Researcher: The target is a bacterial MarR family transcriptional regulator: MTFALLGAAHAVEDRIEGALSPLGLSLPKLNVLSILVDNGKPLSLGELAQRLACVRSNVTQLVDRLEGDGLVRRESDPQDRRSVRAVVTDAGRERQHAGSIALSKVQEEVSQQLAGFDSMHVERALSALQ

The starting nanobody, numbered sequentially along its chain, is: QVQLVESGGGLVQTGDSLRLSCAASGRLSGINVMGWFRQAPGKERELVAAINLKYGDTYYADFAKGRFTISRDNAKNMLYLRMSSLKPEDTAVYYCAAQEKRYGRGGYDTKYYWGQGTQVTVSS

Modeller: All structures and outcomes here are computed, not measured in experiments.

Researcher: Trial 1 combines Y55→G and Y108→F. In CDR2, Y55 hydrogen-bonds to target D14 and lies against D14, R15 and G18; in CDR3, Y108 rests on target S26 and P28. Is the variant predicted to bind more strongly?

Modeller: No, far more weakly, with no reliable pose. Glycine removes Y55's ring and hydrogen bond, a plausible cause, though the replacements are not separated. The start remains the working design.

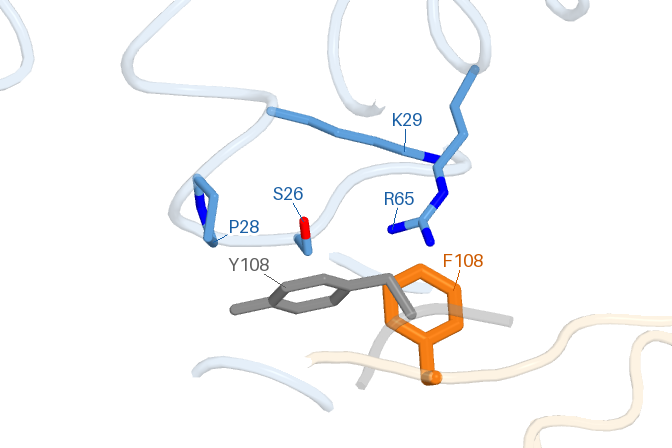
Y108→F overlaid on the earlier pose near target S26, P28, K29 and R65, with the old side chain gray, the new one orange and target residues blue. In every panel, a dashed line is a polar contact in that particular model; the description keeps to bonds found in a majority of the models.

Researcher: Trial 2 is Y103→S, at a CDR3 position without steady target contact. Which way does predicted binding move?

Modeller: Sharply upward, and this becomes the working design. Serine makes no steady contact either, and binder K101 loses its salt bridge to target E17, so the contacts don't explain the gain.

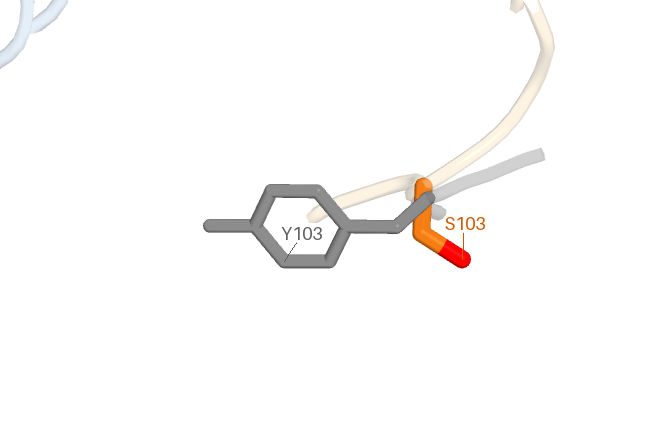
Y103→S, with no target residue close enough to draw.

Researcher: Trial 3 brings Y59→P, Y108→I and D109→Y. CDR2's Y59 covers target P22, L23, R95 and A98 and hydrogen-bonds to R95. Y108 now meets target L62, while D109 grazes R65. Does modelled binding stay intact?

Modeller: No, it is severely impaired, and no dependable pose emerges. Proline cannot cover the tyrosine's broad patch and may distort the backbone, but the other replacements could contribute.

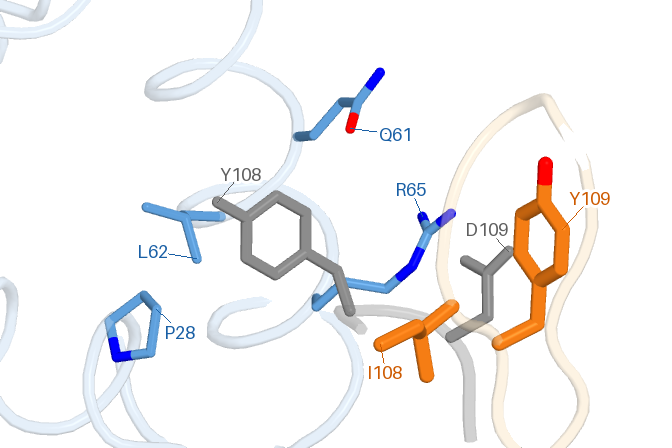
Y108→I and D109→Y overlaid on the earlier pose near target P28, Q61, L62 and R65.

Researcher: Trial 4 pairs R105→S and T110→F in CDR3. R105 has no steady partner, and T110 only brushes target K29. Any predicted benefit?

Modeller: Yes, a clear one, and both are carried forward. S105 hydrogen-bonds to target Q61, and F110 settles against target S21, G24 and L25. Binder Q99 now meets S21, Y108 meets E17, and K101 regains its salt bridge. The ring may cover loop surface that threonine cannot reach, though this trial alone cannot assign credit.

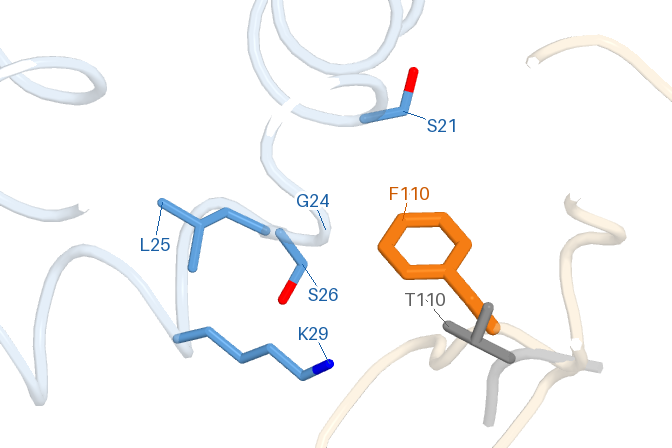
T110→F beside target S21, G24, L25, S26 and K29.

Researcher: Trial 5 has D57→V, Y59→W and G106→Y. CDR2's D57 forms a salt bridge with target R15 and touches A19, Y59 occupies its P22 patch, and G106's backbone hydrogen-bonds to target Q61. Is this a stronger binder in the model?

Modeller: No, a much weaker one that finds no convincing pose. Valine gives up the charge pairing, and either larger ring might crowd the interface.

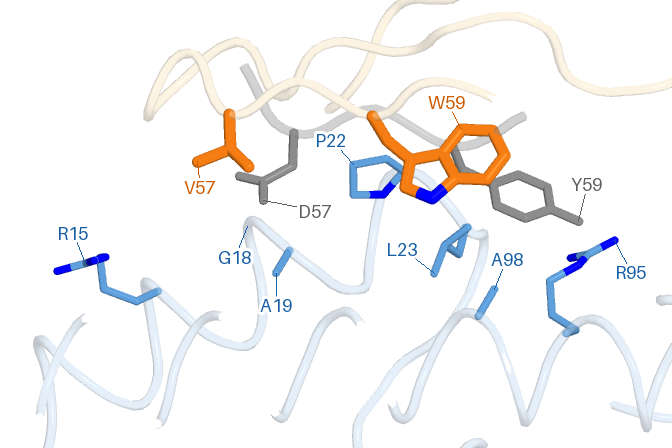
Y59→W and D57→V among target R15, G18, A19, P22, L23, R95 and A98.

Researcher: Trial 6 tries V33→P, Y55→W and S105→P. CDR1's V33 sits against target S21 and P22, Y55 bonds to target D14, and S105 to Q61. Where does predicted binding go?

Modeller: Steeply downward. W55 keeps tyrosine's partners and adds a bond to D14's backbone, but P33 retains only S21 and P105 just skims Q61. In the framework, L47 loses target L23 and R95, and D62 its backbone bond to E94. The prolines may reshape the loops and tilt the binder.

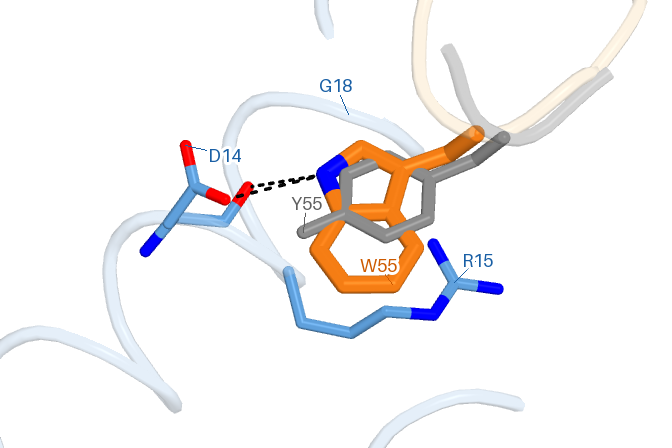
Y55→W beside target D14, R15 and G18.

Researcher: Trial 7 is S105→R alone, restoring arginine where serine hydrogen-bonds to target Q61. Is binding expected to hold?

Modeller: Yes, essentially untouched, and the working design keeps serine. R105 makes a backbone hydrogen bond with target R65 instead. Since this reversal costs nothing evident, T110→F probably supplied trial 4's gain.

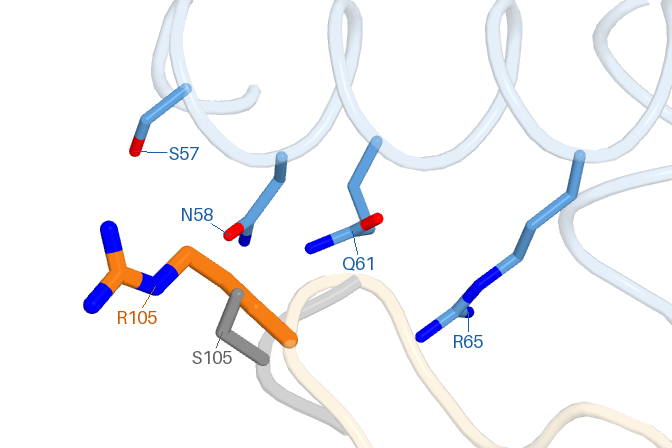
S105→R near target S57, N58, Q61 and R65.

Researcher: Trial 8, S105→A, removes the hydroxyl from that same partner of target Q61. Any computed benefit?

Modeller: No benefit, no harm, so serine stays. A105 also bonds to target R65 through the backbone. Serine, arginine and alanine performing alike suggests that the side chain matters little here, although proline's backbone restrictions may be another matter.

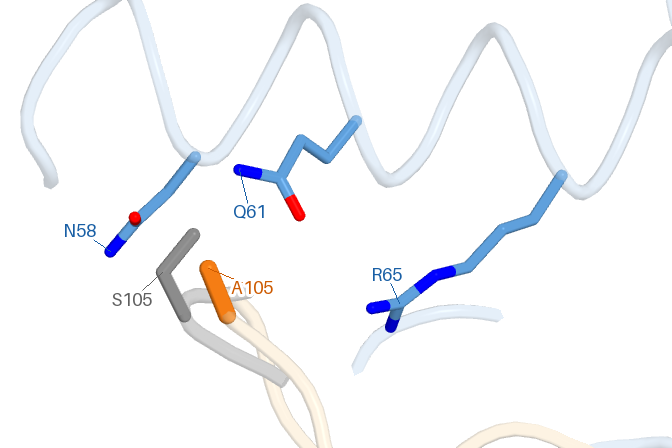
S105→A near target N58, Q61 and R65.

Researcher: Trial 9 joins V33→P with G107→R. V33 contacts target S21 and P22, and G107 in CDR3 has a backbone hydrogen bond to target R65. Is predicted binding stronger?

Modeller: No, far weaker, without a trustworthy pose. Proline may disturb CDR1, while arginine puts bulk and positive charge near R65. Either could be responsible.

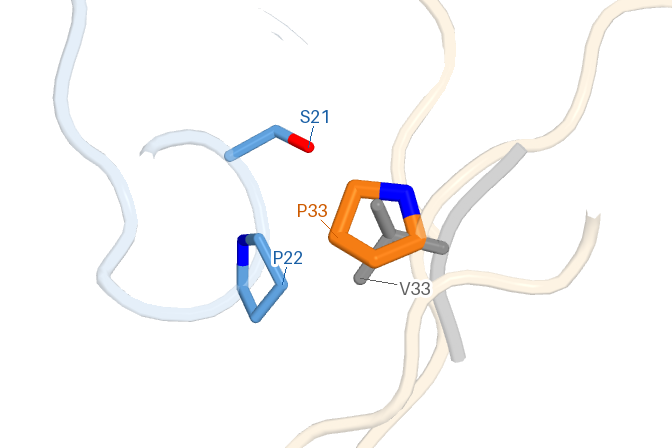
V33→P overlaid on the earlier pose beside target S21 and P22.

Researcher: Trial 10 makes D57→E and G107→L, changing the residues that pair with target R15 and R65, respectively. Which direction does the prediction take?

Modeller: Far downward, and the pose is uncertain. Glutamate keeps the charge, but its extra length may misplace it. Alternatively, position 107 may need glycine's small size and flexibility, which would fit the arginine variant too.

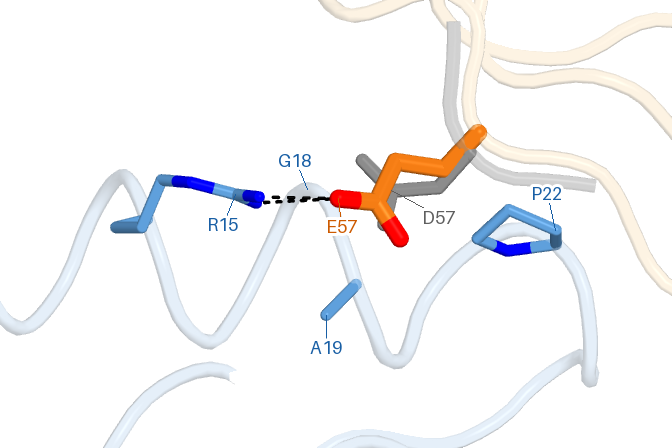
D57→E near target R15, G18, A19 and P22.

Researcher: Trial 11 combines N52→D, K101→R and D109→E. CDR2's N52 hydrogen-bonds to target S21 and touches G18 and P22. K101 pairs with target E17, and D109 now forms salt bridges with K29 and R65, close to the like-charged D69. Is modelled binding preserved?

Modeller: No, it is badly impaired, with no credible pose. These replacements look conservative, but D52 puts a charge into a snug site, and the others alter salt-bridge geometry. Their individual effects are unknown.

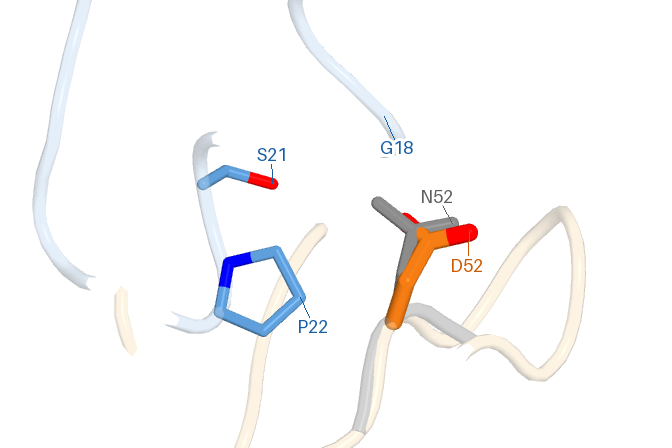
N52→D overlaid on the earlier pose beside target G18, S21 and P22.

Researcher: Trial 12 is K54→N in CDR2, where lysine forms a salt bridge with target D14. Any predicted advantage?

Modeller: Neither gain nor loss, and lysine stays. N54 has no steady contact, while binder S105 picks up a backbone bond to target R65. The salt bridge seems dispensable, perhaps because water competes for it and Y55 already engages D14.

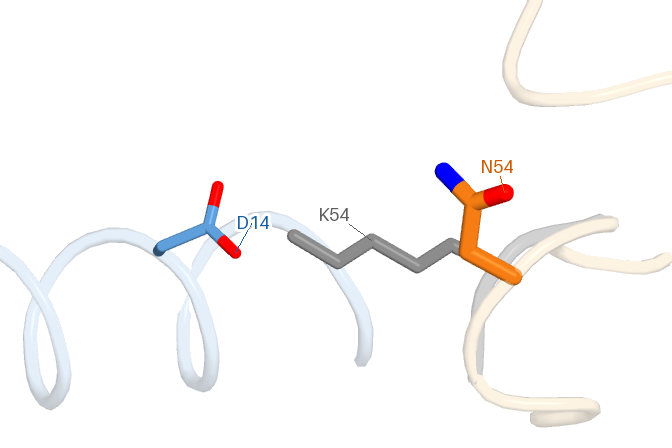
K54→N beside target D14.

Researcher: Trial 13 has A50→G, G106→T and D109→A. CDR2's A50 touches target P22, G106 bonds to Q61, and D109 bridges to K29 and R65. Does the model give stronger binding than the working design?

Modeller: No, plainly weaker. The binder adopts a different pose, in which none of the new residues holds a steady contact. Losing D109's charge could release CDR3, though the lost methyl at 50 or added bulk at 106 may also matter.

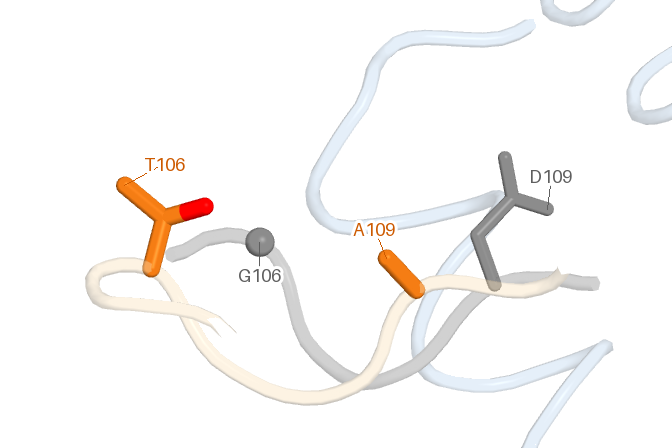
D109→A and G106→T, with the old binder overlaid on the new pose and no target residue close enough to draw.

Researcher: Trial 14 brings M34→L, S105→R and Y108→G. CDR1's M34 has no steady target contact, S105 bonds to target Q61, and Y108 lies against E17 and S26. How does computed binding shift?

Modeller: Clearly upward, and all three enter the working design. L34 still has no steady contact, R105 leans on target Q61, and both R105 and G108 make backbone bonds with R65. S105→R was neutral alone, which points to the other replacements or the combination. Glycine may let CDR3 fit closer to that helix, while L34 could act inside the nanobody.

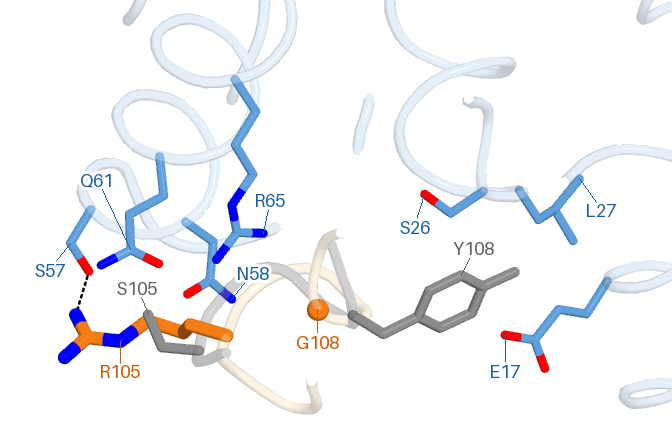
S105→R and Y108→G near target E17, S26, Q61 and R65.

Researcher: Trial 15 tries Y59→L, G104→W and F110→H. Y59 spans target P22, L23, R95 and A98, CDR3's G104 grazes R65, and F110 covers S21, G24 and L25. Does predicted binding survive?

Modeller: No, it suffers heavily, and no pose is well supported. Leucine offers less surface, histidine is more polar than phenylalanine, and tryptophan may crowd the loop. The blame cannot be divided.

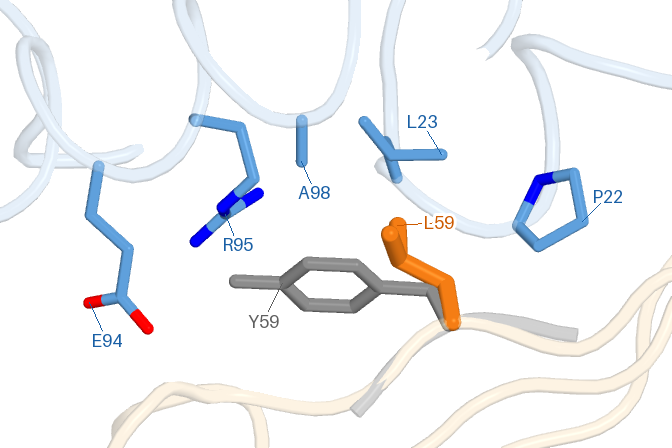
Y59→L overlaid on the earlier pose near target P22, L23, E94, R95 and A98.

Researcher: Trial 16 is D57→I alone. The aspartate pairs with target R15 and touches G18 and A19. Any expected benefit?

Modeller: None; it is a major predicted liability. I57 keeps only A19, and binder R105 loses its packing against target Q61. Losing the salt bridge is the likely cause. The valine and glutamate variants also fit a need for a short acidic side chain, although both carried other replacements.

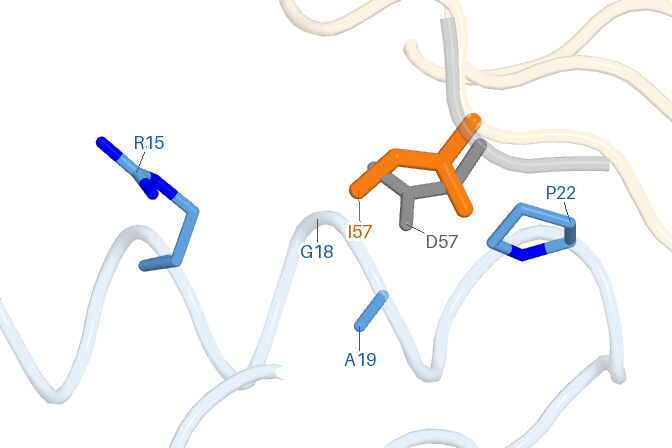
D57→I near target R15, G18, A19 and P22.

Researcher: Which design is best overall, and what does this target want?

Modeller: The trial 14 design, carrying M34→L, Y103→S, Y108→G and T110→F, with the original R105 restored. It has a confidently modelled interface and far better predicted binding than the start: QVQLVESGGGLVQTGDSLRLSCAASGRLSGINVLGWFRQAPGKERELVAAINLKYGDTYYADFAKGRFTISRDNAKNMLYLRMSSLKPEDTAVYYCAAQEKRSGRGGGDFKYYWGQGTQVTVSS

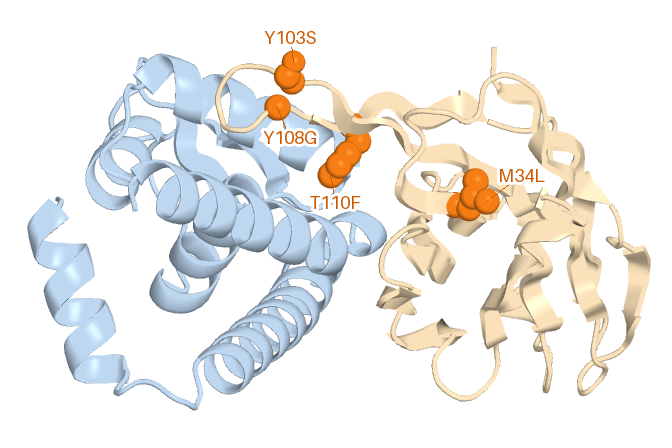
The final complex, with the target pale blue, the binder pale orange and side chains that differ from the start as orange spheres.

The predictions favor close coverage of the target from D14 to L25. The best-supported choices are aspartate at binder position 57, facing target R15, and phenylalanine at 110, over S21, G24 and L25. Serine is strongly preferred to tyrosine at 103, for reasons the contacts don't reveal.

Grouped replacements suggest, less firmly, keeping tyrosines at 55 and 59, compact V33, A50 and neutral N52 around target P22, and K101 opposite target E17. Toward target Q61 and R65, the models favor a glycine-rich CDR3 making backbone bonds, with D109 pairing with K29 and R65.

Binder position 54 tolerates asparagine, and 105 accepts serine, alanine or arginine. The predictions argue against a hydrophobic residue at 57 and, more tentatively, against prolines at 33, 59 or 105 and bulky side chains at 104, 106 or 107.